# Substitutions in a nanobody against a bacterial DM2 domain-containing protein

The target is a bacterial DM2 domain-containing protein: MAKSTNALQQPMNLSPELSAVTGKSTMTRAEVVSAMWDYIKKHDLQNPENKREIMSDGLLKPVFGKDKVTMFEMNKLISPHMTKA

The starting nanobody, numbered sequentially rather than by an antibody scheme: QLQLQESGPGLVKPSETLSLTCTVSGGSVNNVFYAWGWIRQPPGKGLEWIGHIFHGGITDYEPSLENRVTISVDTSKNQFSLKLSSVTAADTAVYYCARTDLETEFEHRGQGTLVTVSS

The predicted pose of the binder on its target:
């Protein structure tokens, strides 16, 4: 019987754009999401006029493709930047 | 299976702080793919969103409540909490804690607890 793999623990190769934000080229999906939250907090990227929105800086813009994204769409926008290692 | 259980005093005096705790079982409050939130339903009215807390302590509160509300997480107890200061009778409601899946936006709510603000 084949063992299942937890997708959140699967190592992923990151696009150059996503690697520039996280600082690494291979990470698990959970580690990427955690690094994204840390980056947003460190750089104070919540929109003060709508705290649900993240404002894209120079590194996030190539990843998100948008100037502003909601916290609920962030994970969908980073998914194309990860492939199984 | 995931369970969310609200707890706290059912009666709060005006001008005091409403304090509720949500105990999570069957999942972890420290999971980066979820937001943890509070919702309320005043008598005879619809549901009102209060706020969410995200990984790293990032919060998003209803603007009209923002100066009175604090949502926090205690990972050691697998709980998250609501504090709403300076309450009035308008804050009487059934309060629900909730988990929102950030990928699907599916919301799982607790059973709710009535909090009455009264002298």
């Amino acid at each position: 019987m084949a063992k299942s793999t937890n997708a959140l623990q699967q190592p992923m190769n990151l696009s150059p754009e996503l690697s520039a934000v996280t600082g690494k080229s291979t990470m698990t999906r959970a580690e990427v999401v955690s690094a994204m939250w840390d980056y947003i907090k460190k750089h104070d990227l919540q929109n003060p006029e709508n705290k649900r929105e993240i404002m894209s800086d120079g590194l996030l813009k190539p990843v998100f493709g948008k100037d502003k994204v909601t916290m609920f769409e962030m994970n969908k926008l980073i998914s194309p930047h990860m492939t199984k290692a | 299976q995931l369970q969310l259980q609200e707890s706290g005093p059912g009666l709060v005096k005006p001008s005091e702080t409403l304090s509720l705790t949500c105990t999570v079982s069957g999942g972890s409050v420290n999971n980066v793919f979820y937001a943890w939130g509070w919702i309320r339903q005043p008598p005879g009215k619809g549901l009102e969103w209060i706020g969410h807390i995200f990984h790293g302590g990032i919060t998003d509160y209803e603007p009209s409540l923002e100066n009175r509300v604090t949502i926090s997480v205690d990972t050691s107890k697998n709980q998250f909490s609501l504090k709403l200061s300076s309450v009035t009778a308008a804050d009487t409601a059934v309060y629900y804690c909730a988990r929102t899946d950030l990928e699907t936006e599916f919301e799982h709510r607790g059973q709710g607890t009535l909090v009455t603000v009264s002298s």

All structures and effects on binding described here are computed predictions, not laboratory measurements.

## Round 1: positions 54 and 60

Here's my read on leucine in place of the binder's Phe54 and threonine in place of its Asp60: probably a large loss in predicted affinity against the starting design, our first reference. Both sit in CDR2. Phe54 rests against the target's Trp37, Met71 and Phe72, while Asp60 touches target Lys51 and forms a salt bridge with Arg52. The variant cannot be placed reliably on the target, and this round alone cannot separate the two effects.

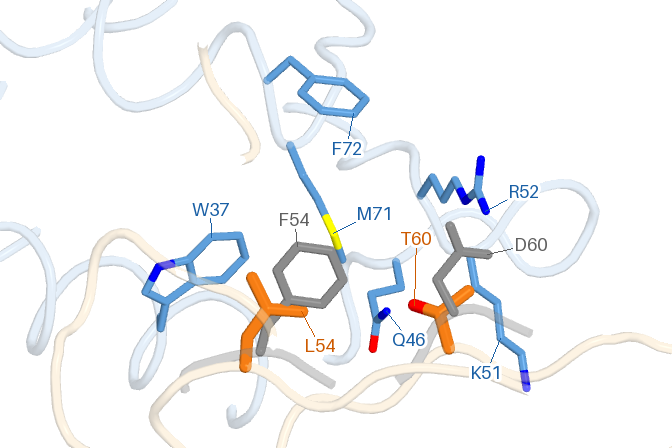
Leucine in place of Phe54 and threonine in place of Asp60, with old side chains gray, new ones orange, and target residues including Trp37, Arg52 and Phe72 blue. Dashes in these pictures mark polar contacts in a single prediction; some don't hold up in repeat predictions, and the text doesn't count them.

## Round 2: position 60

Threonine in place of Asp60, on its own, is predicted to benefit binding relative to the reference. Threonine stays against target Arg52 but gives up the salt bridge and the contact with Lys51, which the binder's framework Glu66 now leans on. A small neutral side chain apparently suits this spot better, perhaps because a carboxylate is costly to pull out of water. This design becomes the reference.

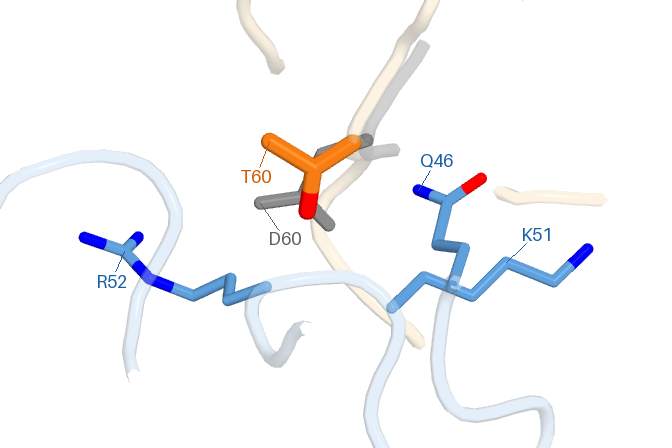
Threonine in place of Asp60, beside target Gln46, Lys51 and Arg52.

## Round 3: position 58

When it comes to phenylalanine in place of Ile58, modelled binding gets better. The CDR2 isoleucine touches target Trp37, Lys41 and Met71; the ring keeps these neighbours and also reaches Ile40 and Gln46. It plausibly fills this partly hydrophobic patch more completely, although the binder's His55 loses its hydrogen bond to target Ser34. Phe58 joins Thr60 in the reference.

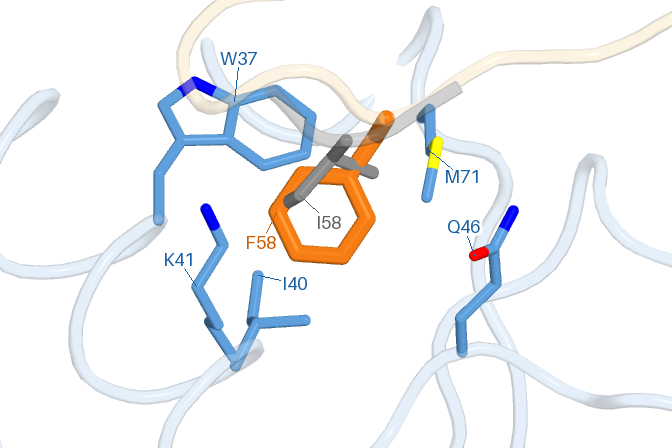
Phenylalanine in place of Ile58, among target Trp37, Ile40, Lys41, Gln46 and Met71.

## Round 4: positions 34 and 56

My read on phenylalanine in place of Tyr34, together with lysine in place of Gly56: probably a gain in predicted affinity. In CDR1, Phe34 settles against target Lys3, which the tyrosine only grazes. In CDR2, Lys56 keeps glycine's backbone hydrogen bond to target Lys41, lies along Trp37 and forms a salt bridge with Asp38. The bond from binder His55 to target Ser34 also returns.

Lysine's long hydrocarbon stem and charged tip seem well matched to an aromatic ring beside an acid, but neither substitution can take the credit alone. Both are carried into the reference.

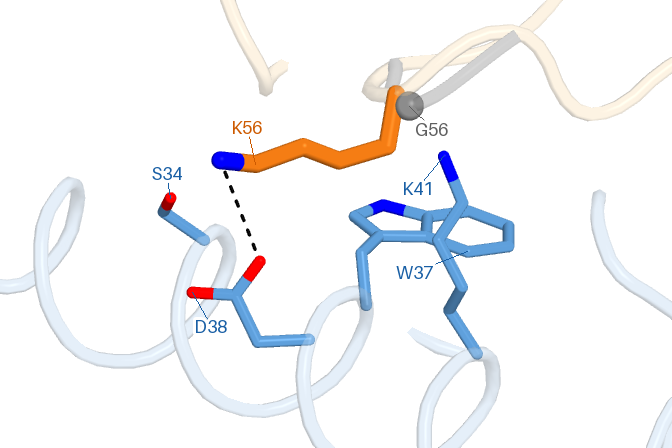
Lysine in place of Gly56, near target Ser34, Trp37, Asp38 and Lys41.

## Round 5: position 54

Methionine in place of Phe54 is expected to be strongly detrimental to binding. Where phenylalanine nestles among target Trp37, Met71 and Phe72, the methionine variant yields no trustworthy complex. Hydrophobicity alone seems insufficient: a flexible chain may be a poor stand-in for a flat, rigid ring among aromatic neighbours. The reference keeps Phe54.

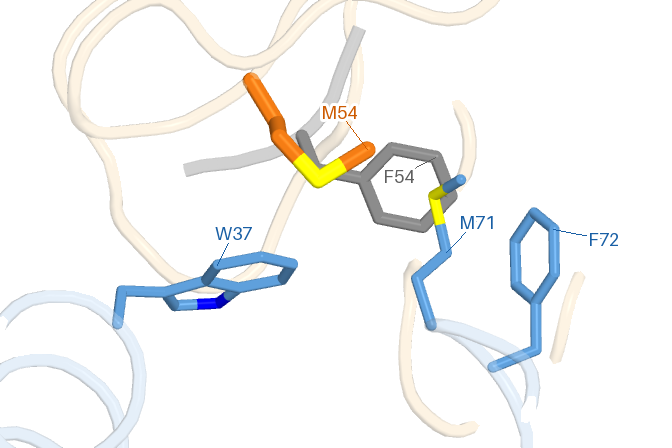
Methionine in place of Phe54, with target Trp37, Met71 and Phe72.

## Round 6: position 60

With aspartate in place of Thr60, predicted binding gets much worse. In the current reference, threonine hydrogen-bonds to the backbone of target Arg52 and touches that residue, Met71 and Phe72. Aspartate restores the Arg52 salt bridge but loses the backbone bond and the hydrophobic contacts. The likely lesson is that a charge sits poorly at the edge of a nonpolar patch, even with a partner nearby. Thr60 stays.

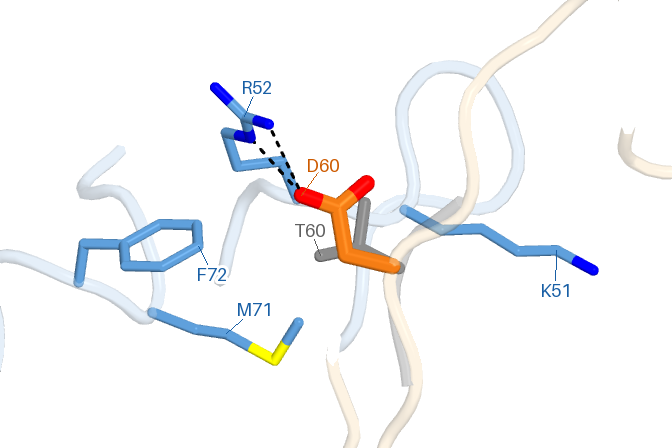
Aspartate in place of Thr60, with target Lys51, Arg52, Met71 and Phe72.

## Round 7: positions 54 and 58

Here's my read on valine in place of Phe54 plus tyrosine in place of Phe58: probably a steep drop in computed affinity. The binder shifts on the target. Val54 still touches target Trp37 but misses Met71 and Phe72. Tyr58 gains a hydrogen bond to target Asp38 while leaving Ile40, Gln46 and Met71, and the binder's His55 and Lys56 come away from Trp37. The new bond apparently cannot repay so much lost packing, and neither substitution is kept.

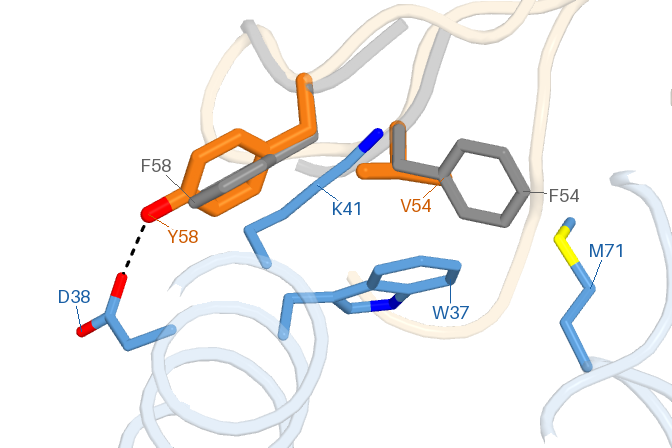
Valine in place of Phe54 and tyrosine in place of Phe58, with the old binder laid onto the new pose beside target Trp37, Asp38, Lys41 and Met71.

## Round 8: position 59

Aspartate in place of Thr59 is, by prediction, highly detrimental relative to the reference. This CDR2 position keeps its backbone hydrogen bond to target Gln46 and adds a salt bridge with Lys51. Elsewhere, however, binder His55 parts from target Ser34, and binder Thr60 from target Met71. Those losses may contribute, though the contacts do not fully explain so large a drop. Thr59 remains.

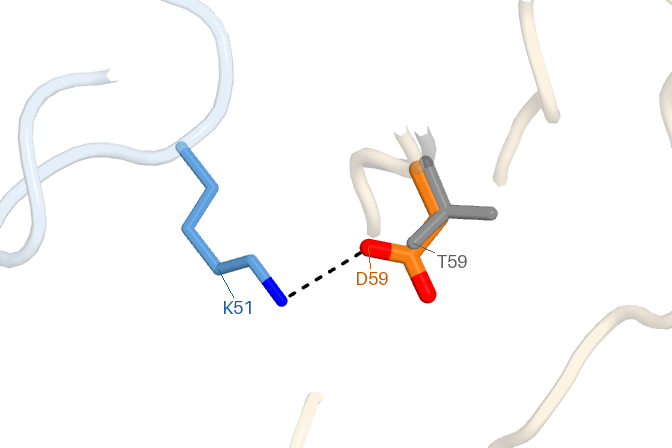
Aspartate in place of Thr59, next to target Lys51.

## Round 9: positions 58 and 102

When it comes to tyrosine in place of Phe58 and glycine in place of Leu102, modelled binding gets far worse. In the reference, Phe58 occupies the patch around target Ile40 and Met71, while Leu102 in CDR3 covers target Phe72 and Asn75. The variant adds a hydroxyl at the first site and removes the side chain at the second, but has no dependable structure to show which matters more. Both are dropped.

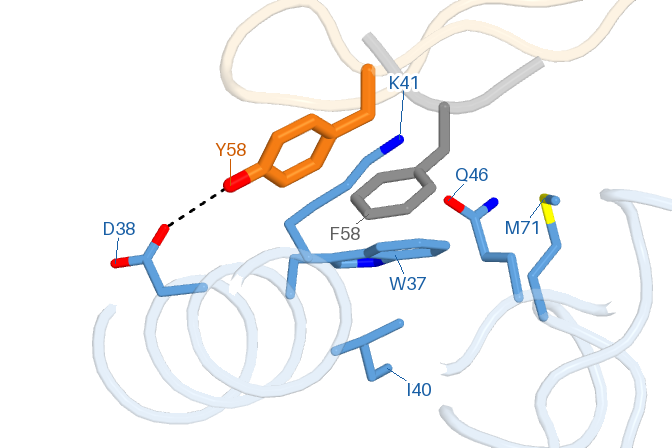
Tyrosine in place of Phe58, with target Trp37, Asp38, Ile40, Lys41, Gln46 and Met71.

## Round 10: positions 55 and 60

My read on phenylalanine in place of His55 with aspartate in place of Thr60: probably a large loss in predicted affinity. Phe55, in CDR2, still touches target Ser34 and Trp37 but cannot make histidine's hydrogen bond. Asp60 again trades threonine's backbone bond and nonpolar contacts for a salt bridge with target Arg52. Since that trade alone is very costly in round 6, the effect of Phe55 is unclear. The reference stands.

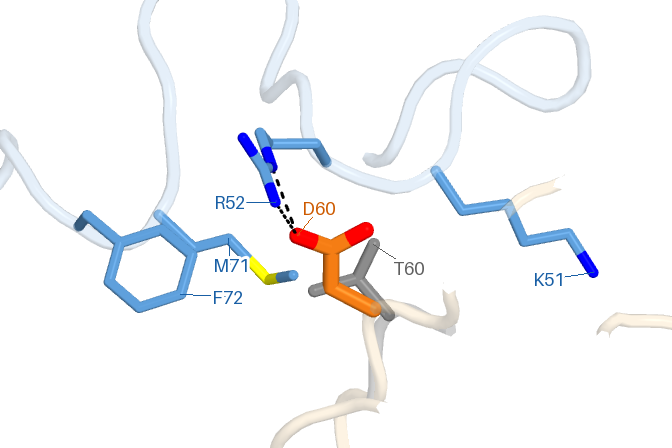
Aspartate in place of Thr60, near target Lys51, Arg52, Met71 and Phe72.

## Round 11: positions 54 and 105

Methionine in place of Phe54, combined with arginine in place of Glu105, is expected to harm binding severely. Glu105 in CDR3 forms a salt bridge with target Lys76, so arginine could bring repulsion. The variant's placement is too uncertain to check this, and Met54 alone already gives a similar result, presumably by removing the ring from target Trp37, Met71 and Phe72. Neither is adopted.

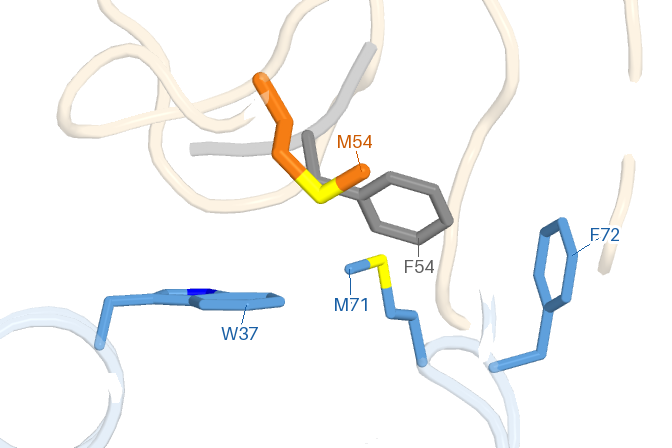
Methionine in place of Phe54, beside target Trp37, Met71 and Phe72.

## Round 12: position 103

With tyrosine in place of Glu103, predicted binding stays about where it is. The CDR3 glutamate forms salt bridges with target Lys3 and Arg29, whereas tyrosine lies against Asn75. The new contact may offset the loss, or these charge pairs may be worth little, as is common where water competes for them. The reference retains Glu103.

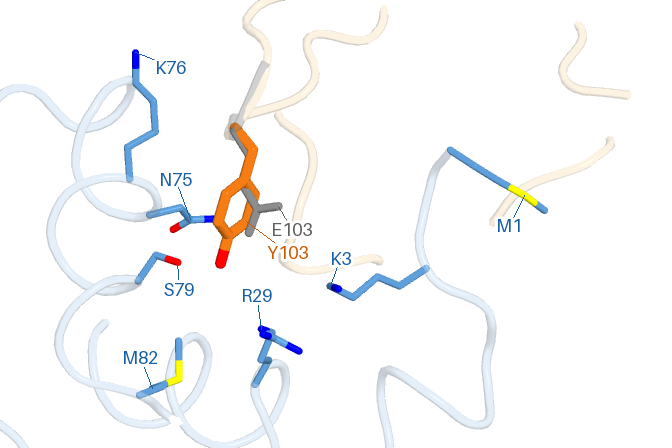
Tyrosine in place of Glu103, with target residues including Lys3, Arg29, Asn75 and Lys76.

## Round 13: position 55

Here's my read on serine in place of His55: probably a loss in computed affinity. Histidine touches target Ser34 and Trp37 and hydrogen-bonds to the former; the smaller serine keeps only Trp37. The binder's Lys56 picks up a bond to Ser34, while its Thr60 slips off target Met71. A ring that both fills space and offers a polar atom seems the better fit, and His55 stays.

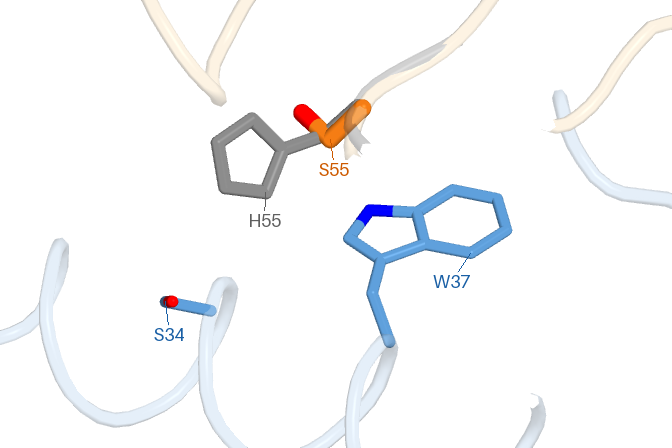
Serine in place of His55, beside target Ser34 and Trp37.

## Round 14: positions 34 and 58

Tyrosine in place of Phe34 together with serine in place of Phe58 is predicted to be very damaging to binding. No reliable bound arrangement emerges. In the reference, Phe34 touches only target Lys3, while Phe58 spans Trp37, Ile40, Lys41, Gln46 and Met71. Losing that central ring is the likelier cause, although this pairing does not isolate it. The reference is unchanged.

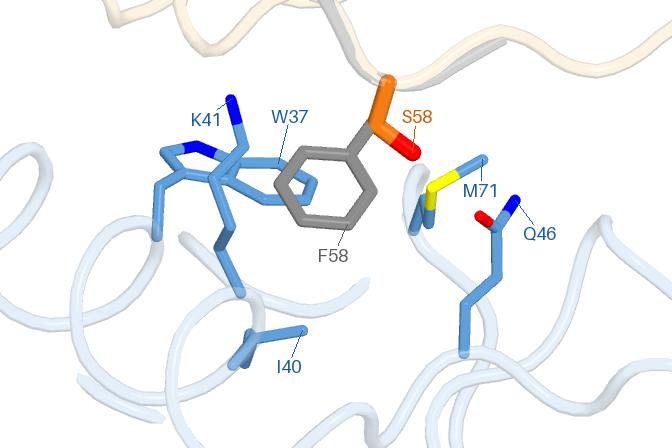
Serine in place of Phe58, with the variant laid onto the reference pose among target Trp37, Ile40, Lys41, Gln46 and Met71.

## Round 15: position 58

As for tyrosine in place of Phe58 by itself, modelled binding gets much worse. One added hydroxyl leaves the binder without a convincing position on the target. The space by target Ile40 and Met71 may be too tight or too nonpolar for it. This substitution could also account for the losses in rounds 7 and 9, without clearing its partners there. Phe58 is retained.

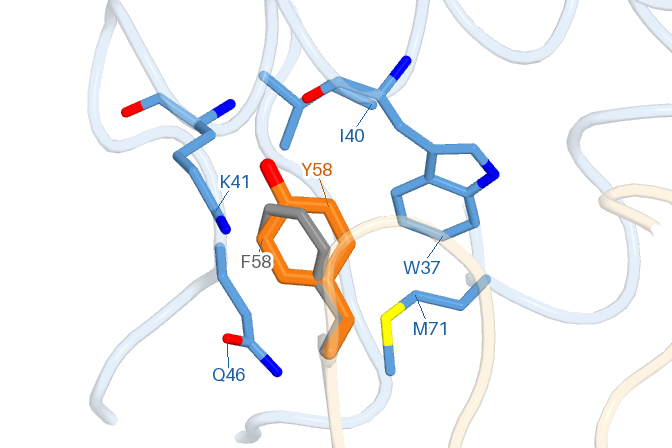
Tyrosine in place of Phe58, with the variant laid onto the reference pose near target Trp37, Ile40, Lys41, Gln46 and Met71.

## Round 16: positions 34 and 60

My read on tyrosine in place of Phe34 with aspartate in place of Thr60: probably a loss in predicted affinity. Tyr34 stays against target Lys3, while Asp60 again pairs with Arg52 at the expense of the backbone bond, Met71 and Phe72. The binder's Thr100 gains contact with target Phe72. The drop is milder than with Asp60 alone, which suggests that aspartate drives it and that tyrosine is tolerated at 34. Neither is carried forward.

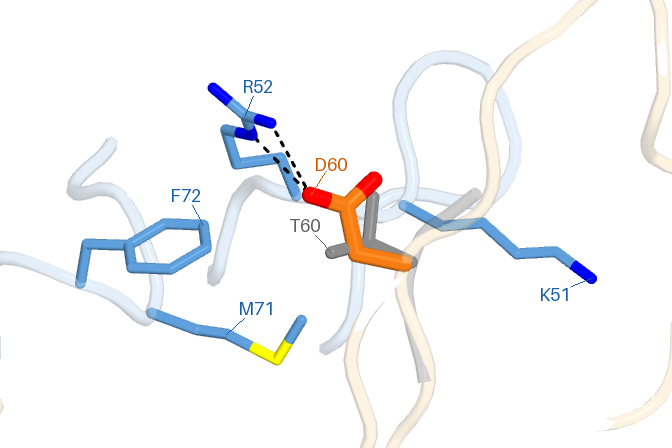
Aspartate in place of Thr60, among target Lys51, Arg52, Met71 and Phe72.

## What this target wants from a binder

The best design is the reference from round 4, carrying Phe34, Lys56, Phe58 and Thr60. It is predicted to bind far better than the starting nanobody, and its interface is modelled with confidence.

Its sequence: QLQLQESGPGLVKPSETLSLTCTVSGGSVNNVFFAWGWIRQPPGKGLEWIGHIFHKGFTTYEPSLENRVTISVDTSKNQFSLKLSSVTAADTAVYYCARTDLETEFEHRGQGTLVTVSS

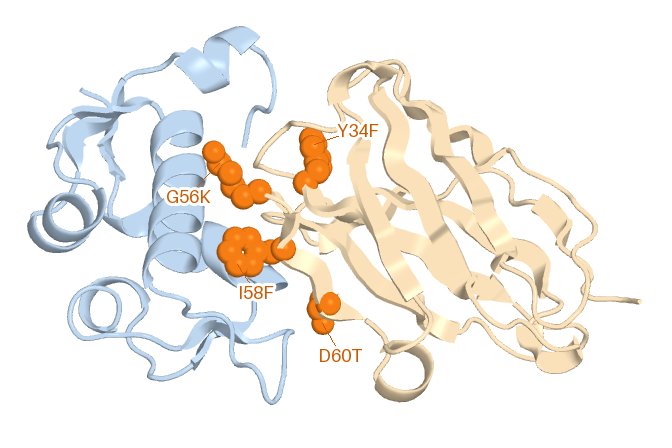
The whole final complex, with the target pale blue, the binder pale orange and the side chains that differ from the start as orange spheres.

The predictions favor a binder whose CDR2 covers the target's hydrophobic surface around Trp37, Met71 and Phe72. That means phenylalanine at binder positions 54 and 58, histidine at 55 to reach target Ser34, and neutral threonine at 59 and 60. Lysine at 56, facing target Asp38, is favored together with phenylalanine at 34, though their separate shares are unknown. CDR1 adds nonpolar contacts through Val32 and Phe33, and CDR3 offers acidic side chains to target Lys3, Arg29 and Lys76, although position 103 accepts tyrosine about equally well.

The predictions argue against non-aromatic replacements at 54, a hydroxyl on the ring at 58, shrinking 55 to serine, and aspartate at 59 or 60, even when it gains a salt bridge. On this surface, they favor close aromatic packing with uncharged neighbours facing target Lys51 and Arg52.